# Reading a nanobody interface with a DUF7508 protein

The target, a bacterial DUF7508 domain-containing protein: MQLRLTRPWRDLNEAEVSRLPGQLGVYELADEDGQVIYVGYAGGKSLFGLRSAVQGHIGSTRAARFRYEVNSQYMSRYHELLMLHARDDGDIPELNRATHSRRPSPVG

The starting nanobody: DVQLVESGGGSVQAGGSLRLSCAASGRTSSIVIMAWFRQAPGKEREFVVAILRLTGYTSYADSVKGRFTISVDNAKDTVYLQMNSLKPEDTAVYYCAAEGPGFGGFGDFDYWGLGTQVTVSS

Co-folded model of the target and the binder:
């Protein structure tokens, strides 16, 4: 059985982000309504791990909250989370769809 | 977009100090990480130090720990590199770099300055 993230949601602001560990892992962003809009990761090339990965979203148009999981197997976990969202919601989160460089449909 | 301009380079005797500056302009609100790299002649560019602008967390290369200190003035969009106890091995062109949101990580810096020369004589 695949599991969602279990840590509490936190407001996406400087104070909460400053408490993030500088480790590798995965994270989710949610809008004001609690809808998960993005799944991301902090990979092996990350200088500051989850701190920099999540901080980069402060001030974004839609993201209001984040939660995270420290995980050295971040790519496997990232794909697992995308699959869970696809199963539960019918597609991967909105901003993940935008960032996967999707080609235009042949039929509009 | 974002432009980075380094200054403060020069020549100094071993054991001396220099302070480098890197001023960012343009869409600077998108900058998450600011960093210094250096490249000596015939060598690959190497990481020196980075700072996470909003929270102030730093990461230093082992070769400079205890001698170099990075700081940021977010009101001026400027980072500084205080270099103390300089060694001939610190001789290099020093580059300022910046990384925006999204695809974070070492080696994926989006913006680079033109560099400033630091020469340390024995």
């Amino acid at each position: 059985m695949q599991l969602r993230l279990t840590r509490p949601w936190r407001d996406l602001n400087e104070a909460e982000v400053s408490r993030l560990p500088g480790q590798l892992g995965v994270y989710e962003l949610a809008d004001e309504d609690g809808q998960v809009i993005y799944v991301g990761y902090a990979g092996g090339k990350s200088l500051f791990g989850l701190r920099s990965a999540v901080q980069g979203h402060i001030g974004s148009t839609r993201a209001a909250r984040f939660r995270y999981e420290v995980n050295s197997q971040y790519m496997s976990r990232y794909h697992e989370l995308l699959m869970l969202h696809a199963r539960d919601d019918g597609d991967i989160p909105e901003l993940n769809r935008a960032t996967h460089s999707r080609r235009p449909s042949p039929v509009g | 977009d974002v432009q980075l301009v380094e200054s403060g380079g020069g020549s100094v005797q071993a054991g001396g100090s220099l302070r480098l500056s890197c001023a960012a302009s343009g869409r600077t609100s998108s900058i998450v990480i600011m960093a210094w790299f250096r490249q000596a002649p015939g060598k690959e560019r190497e990481f020196v130090v980075a700072i996470l602008r909003l929270t102030g967390y730093t990461s230093y290369a082992d070769s400079v720990k205890g001698r170099f200190t990075i700081s940021v003035d977010n009101a001026k969009d400027t980072v500084y590199l205080q270099m103390n106890s300089l060694k001939p091995e610190d001789t290099a062109v020093y580059y300022c770099a910046a990384e925006g949101p999204g695809f974070g990580g070492f080696g994926d810096f989006d913006y680079w300055g033109l560099g400033t020369q630091v020469t340390v004589s024995s």

Residues are numbered sequentially along each chain, without an antibody numbering scheme. None of these binders has been made or assayed, so structures and binding effects alike are predictions.

The site combines a target loop carrying L47 and F48 with helical residues including S18, R51, S52, Q55 and G56. The nanobody meets it with all three binding loops (CDR1–3) and its framework residue F47. Each step applies swaps to the running best, initially the starting design.

## Step 1

Is this binder improved by A50K, I51M and T58W? It appears not; predicted binding worsens sharply. In CDR2, A50 rests on target F48, which I51 and T58 only graze. The variant has no reliable pose, but lysine and tryptophan may crowd that ring.

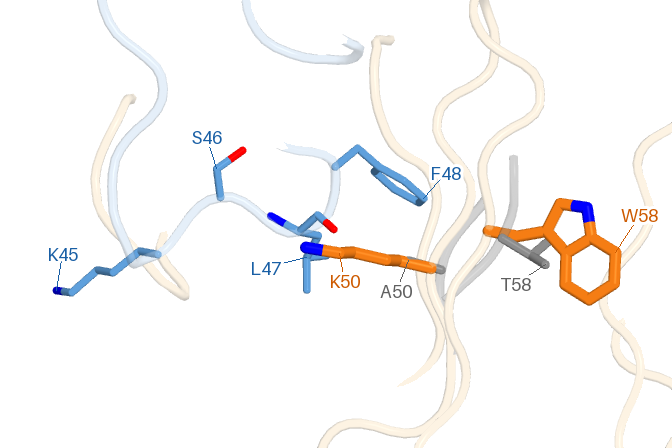
A50K and T58W overlaid on the earlier pose near target L47 and F48, with old side chains gray, new ones orange and target residues blue. The close-ups each come from a single predicted structure, whose polar contacts are dashed; the text counts only contacts that most of the models share.

## Step 2

What happens to binding with V32T, S59M and F106L? It is predicted to decrease. Binder V32 (CDR1) lies against target S52 and G56, S59 (CDR2) meets target F48, and F106 (CDR3) brushes target K45 and S46. Threonine adds polarity to a nonpolar side chain, but an uncertain pose leaves the cause open.

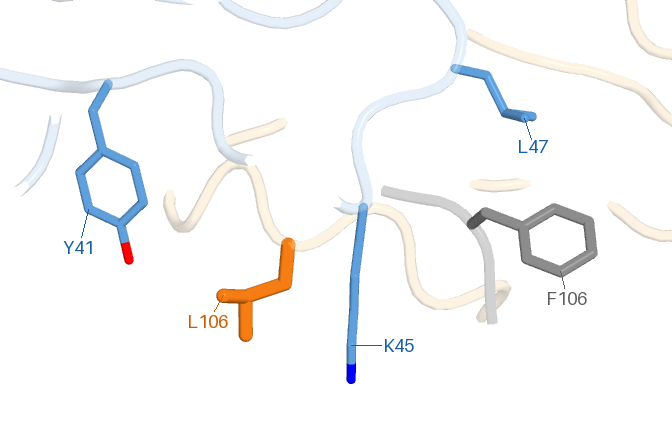
F106L overlaid on the earlier pose near target Y41, K45 and L47.

## Step 3

Do V32S and T55H improve the fit? No, modelled binding is far worse, with no dependable pose. Serine gives up the branched shape that V32 sets against target S52 and G56. Histidine brings a polar ring to CDR2, where T55 touches target S18. Either could be responsible.

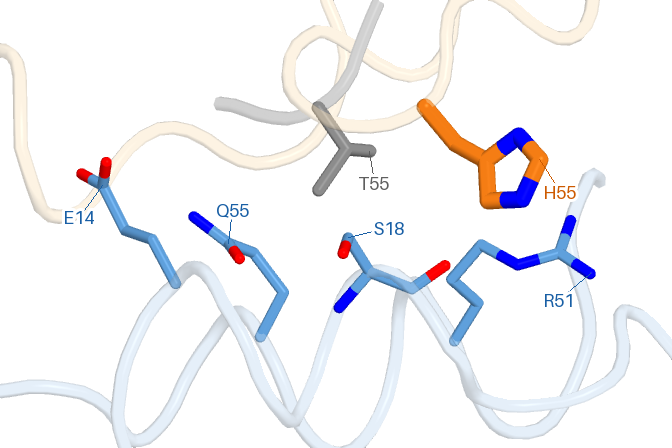
T55H beside target E14, S18, R51 and Q55.

## Step 4

Should L52K, R53T and Y57R be a worry? Yes, binding is predicted to worsen greatly. In CDR2, L52 contacts target F48, R51, S52 and Q55, while R53 skims that glutamine. Binder Y57 lies on target F48 and R51 and hydrogen-bonds to the S18 backbone. The new pose is unresolved, though two added positive charges near target R51 could be repelled.

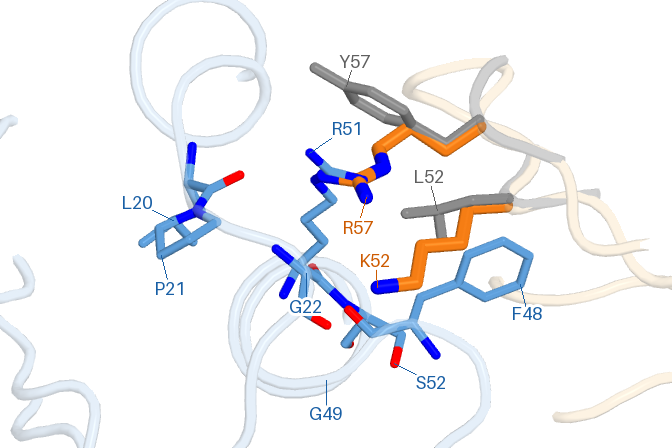
L52K and Y57R overlaid on the earlier pose near target F48, R51 and S52.

## Step 5

Judge the I33L, L54Y, S59Y variant: does binding drop? Yes, the prediction drops steeply. Binder I33 (CDR1) sits on target F48 and S52, and L54 (CDR2) on target E14 and Q55. Tyrosines at 54 and 59 may be too bulky, but no trustworthy pose confirms it.

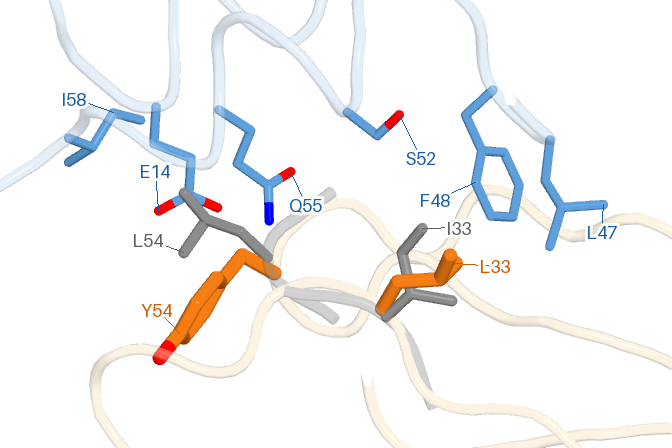
L54Y and I33L overlaid on the earlier pose near target E14, F48, S52 and Q55.

## Step 6

Is the binder improved by I33L, R53Y and L54R? It appears not; computed binding is much worse. Arginine at 54 could in principle pair with target E14, yet no convincing pose emerges. I33L shifts a branch point beside target F48 and also featured in step 5, making it a suspect, though never tested alone.

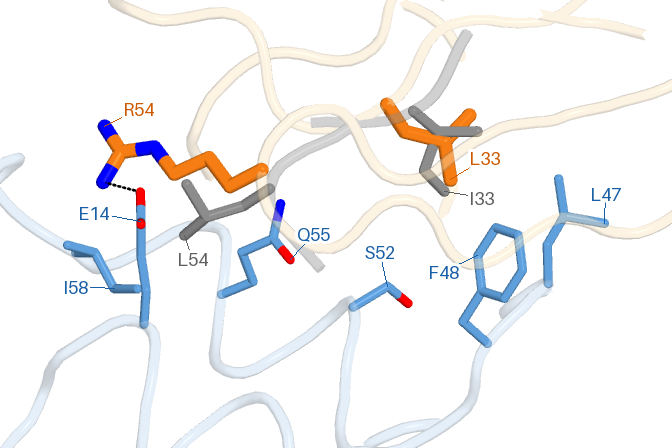
L54R and I33L beside target E14, F48, S52 and Q55.

## Step 7

Suppose CDR3 takes P101M and G105L: what happens? Predicted binding decreases. Binder P101 touches target G56, while G105 has no lasting contact. Replacing proline and glycine changes the shapes a loop can adopt, which may matter here, although the pose is too uncertain to tell.

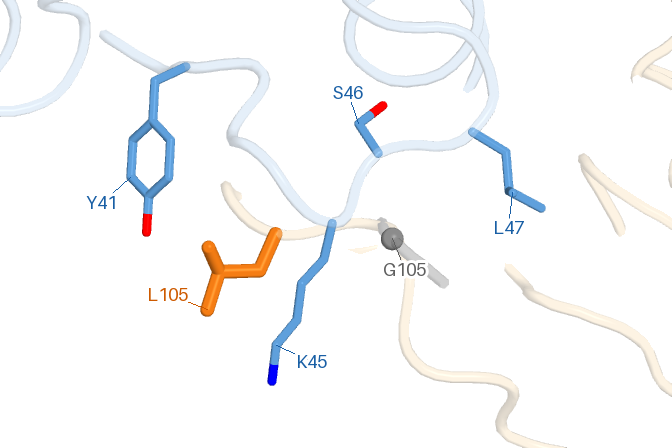
G105L overlaid on the earlier pose near target Y41, K45, S46 and L47.

## Step 8

Do L54Y, T55S and Y57W make CDR2 more complementary? No, binding is expected to be far weaker. The swaps add bulk near target E14, trim the side chain on target S18 and remove the tyrosine hydroxyl. Without a credible pose, their effects cannot be separated.

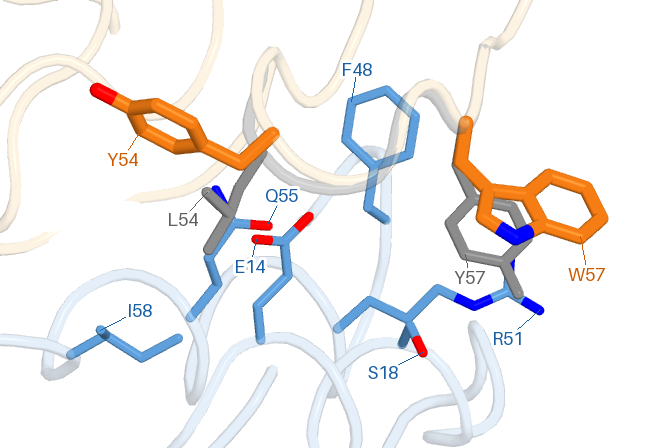
Y57W and L54Y overlaid on the earlier pose near target E14, S18, F48 and R51.

## Step 9

Might L52Q, Y57F and D108E wreck binding? No, they seem to leave predicted binding about the same. Binder Q52 keeps most of leucine's packing and hydrogen-bonds to target R51 and Q55. Binder F57 stays on target F48 and R51 but loses the S18 bond. In CDR3, the longer E108 forms a salt bridge with target K45. Gains and losses may cancel, and the starting design remains the running best.

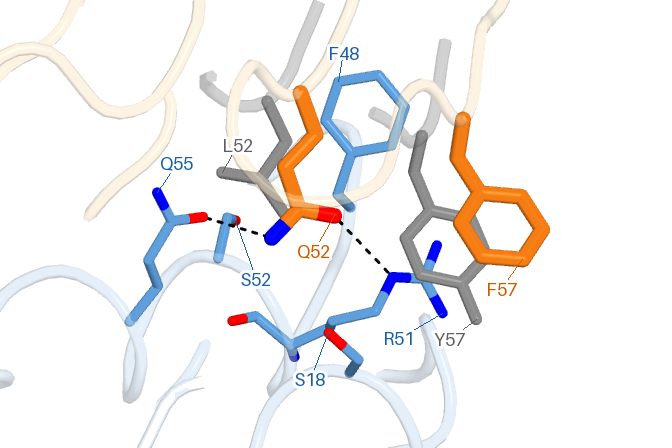
L52Q and Y57F beside target S18, F48, R51, S52 and Q55.

## Step 10

Does binding drop with T58G and F106L? Yes, it drops heavily in the model, which finds no firm pose. Binder T58 only grazes target F48, and F106 only grazes K45 and S46, so the old contacts explain little. Glycine might loosen CDR2.

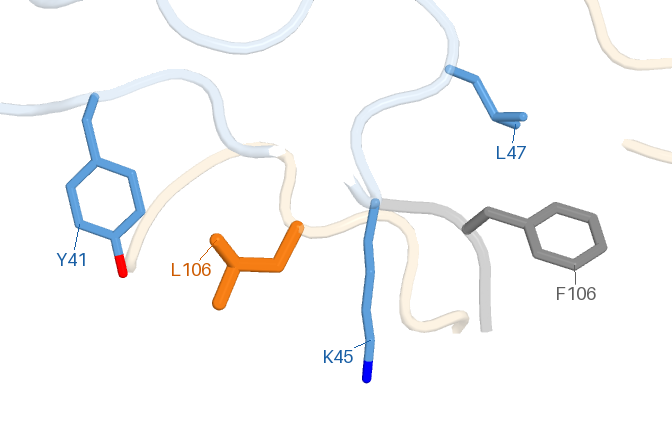
F106L overlaid on the earlier pose near target Y41, K45 and L47.

## Step 11

Is the binder improved by I33L, S59E and F106I? It appears not; predicted binding falls a long way. The pose is again doubtful. Besides repeating I33L and reshaping position 106, this variant puts a charge where S59 meets target F48, plausibly a poor match for a hydrophobic ring.

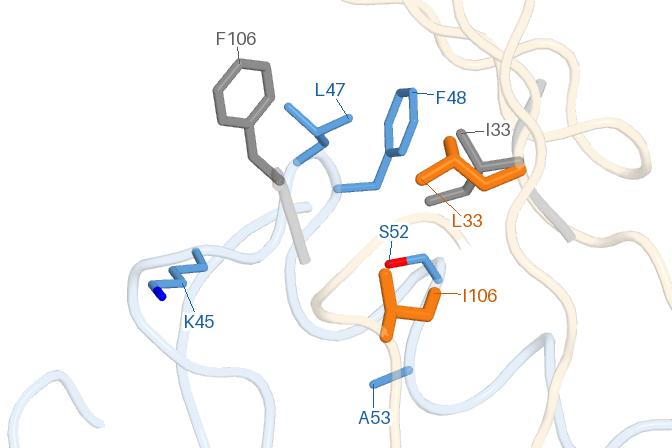
F106I and I33L overlaid on the earlier pose near target K45, L47, F48 and S52.

## Step 12

What do P101F and F106G do to binding? They are predicted to increase it. Where proline touched only target G56, binder F101 also covers H57 and S60. Binder G106 sheds a ring that made little contact, and the backbone of binder F103 gains a hydrogen bond to target Y38. Broader packing and a freer loop may both help. This becomes the running best.

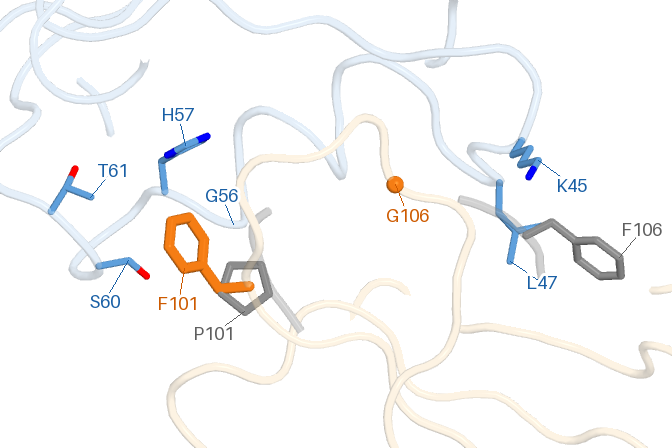
P101F and F106G beside target K45, G56, H57 and S60.

## Step 13

Do T55L, G102R and G107S improve complementarity? Yes, modelled binding improves. Binder T55 touched target S18 and hydrogen-bonded to target Q55. Leucine packs on both, adds hydrophobic target V17, and bonds to that glutamine through its backbone. In CDR3, S107 settles against target K45, R102 makes no persistent contact, and the bond to target Y38 passes from binder F103 to G104. The extra packing probably helps, and all three swaps carry forward.

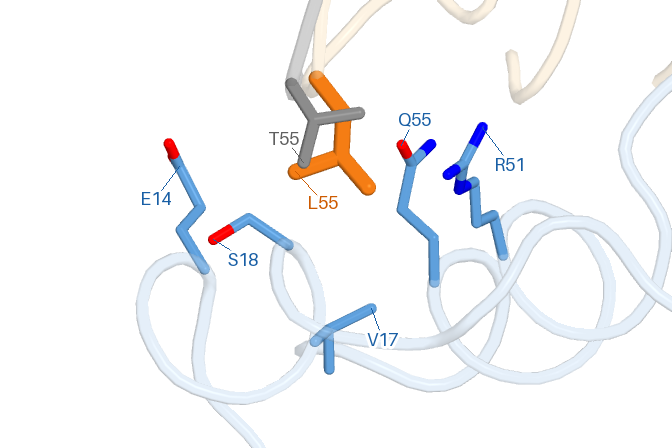
T55L beside target E14, V17, S18 and Q55.

## Step 14

Are V32N, L55Q and S59D cause for concern? Yes, binding is predicted to be much worse. Binder N32 trades packing for hydrogen bonds to target S52 and Q55. The glutamine at binder 55 keeps leucine's neighbors, and D59 sets a charge against target F48. CDR3 loses contacts with target T61 and K45. The new bonds may not repay the cost of burying polar groups.

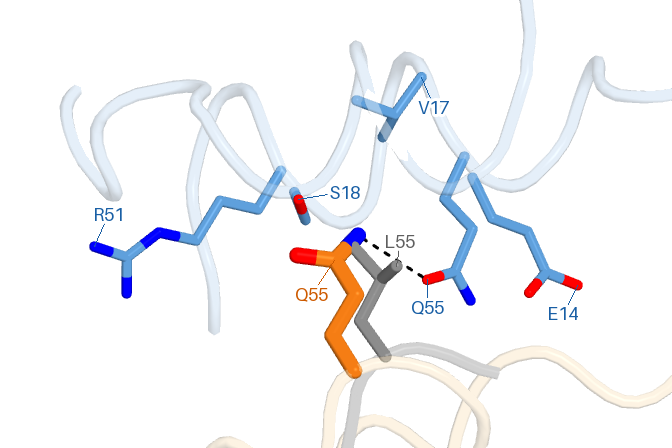
L55Q beside target V17, S18 and Q55.

## Step 15

Judge L55Q, F103I and G105R: does binding drop? Yes, computed binding plunges. At binder 55, only the contact with target S18 survives, and binder L54 loses target Q55. Binder F103 spanned target Y38, H57, T61, L95 and T99; isoleucine keeps all but T61. Binder R105 finds no stable partner. Thinner packing in both loops is a plausible cause.

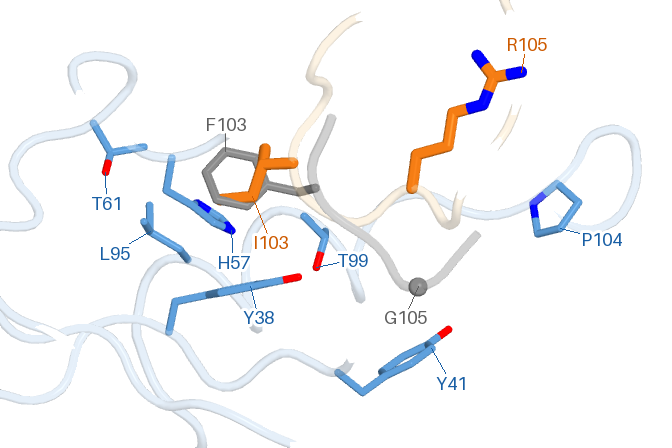
F103I and G105R near target Y38, Y41, H57, L95 and T99.

## Step 16

Is the binder improved by Y57W and G106I? It appears not; predicted binding worsens. Tryptophan still lies on target F48 and R51 but loses the bond to the S18 backbone, while I106, like glycine, merely brushes target Y41. That bond also vanished in step 9 with no net loss, so it may be only part of the explanation.

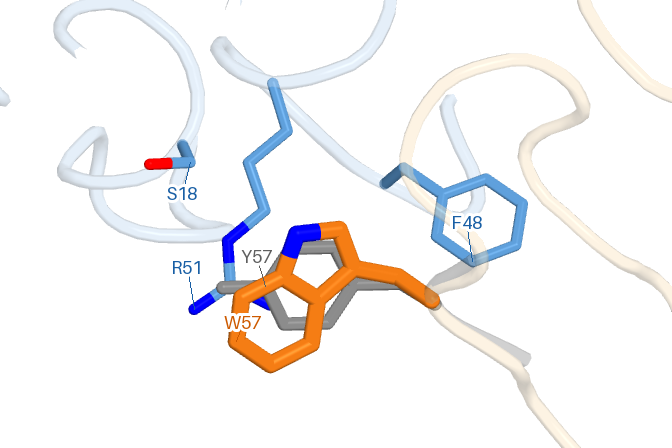
Y57W beside target S18, F48 and R51.

## Step 17

What happens with L55P, T58I and F103V? Binding is expected to decrease sharply, and no pose is reliable. Proline lacks a backbone NH and may disrupt the bond from binder 55 to target Q55. Valine offers less surface to the patch around target Y38 and L95. The peripheral T58I cannot be judged separately.

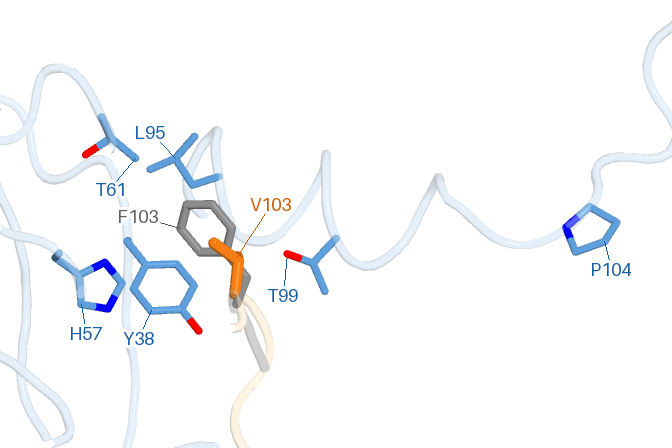
F103V near target Y38, H57, L95 and T99.

## Step 18

Do T58M, G100P and F103Y improve the fit? Yes, predicted binding improves. Binder Y103 keeps a ring on target Y38, H57, L95 and T99. Binder G104 gains a backbone bond to target Y41, and L54 reaches target I58, while contacts with target S60 and T61 and the one between binder I33 and target S52 lapse. Binder M58 still only skims target F48. P100 makes no steady contact but may stiffen CDR3. Together they become the running best.

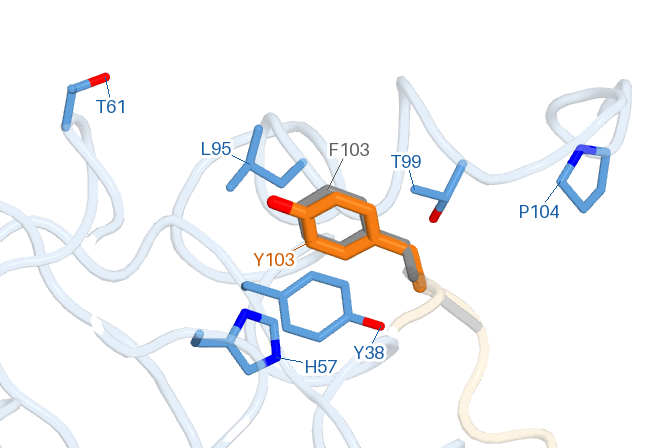
F103Y beside target Y38, H57, L95 and T99.

## Step 19

Could L54N and S59G wreck binding? Yes, it is predicted to worsen greatly. Binder L54 packed on target E14, Q55 and I58, but asparagine hardly reaches the first two and loses the third. Glycine at 59 gives up most contact with target F48. Packing gained on target S52 and S46 apparently cannot compensate.

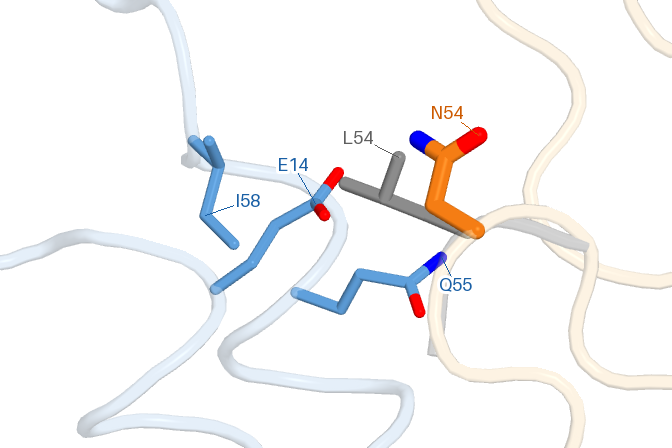
L54N beside target E14, Q55 and I58.

## What this target wants

The best design comes from step 18 and ranks far above the start, with a confidently predicted interface: DVQLVESGGGSVQAGGSLRLSCAASGRTSSIVIMAWFRQAPGKEREFVVAILRLLGYMSYADSVKGRFTISVDNAKDTVYLQMNSLKPEDTAVYYCAAEPFRYGGGSDFDYWGLGTQVTVSS

It carries T55L, T58M, G100P, P101F, G102R, F103Y, F106G and G107S.

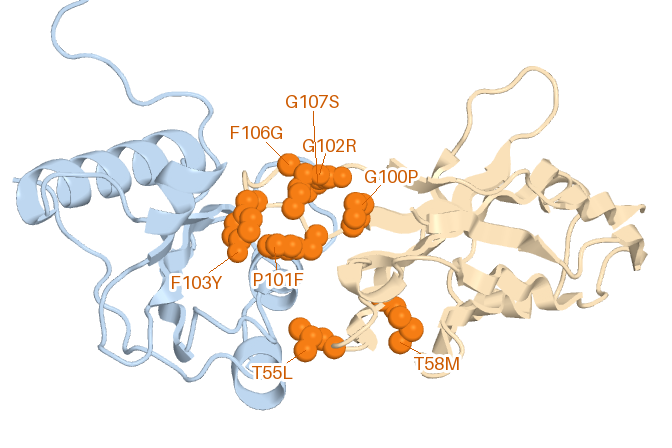
The final complex, target pale blue and binder pale orange, with side chains that differ from the start as orange spheres.

The swaps came in groups, so preferences at single positions are inferences. The predictions favor keeping binder I33, A50, L52, Y57 and S59 around target F48, with V32 on target S52, and binder F47 and F109 on target L47. Glutamine at 52 and phenylalanine at 57 appear tolerable alongside E108.

They also favor leucines at binder 54 and 55, covering target E14, V17, S18, Q55 and I58. In CDR3, they favor aromatic rings at 101, over target G56 and H57, and at 103, over target Y38, H57, L95 and T99. The backbone of binder G104 bonds to target Y38 and Y41, and small residues suit 106 and 107.

The predictions argue against charge or extra bulk around target F48, polar replacements at binder 32, 54 and 55, and giving up the ring at 103.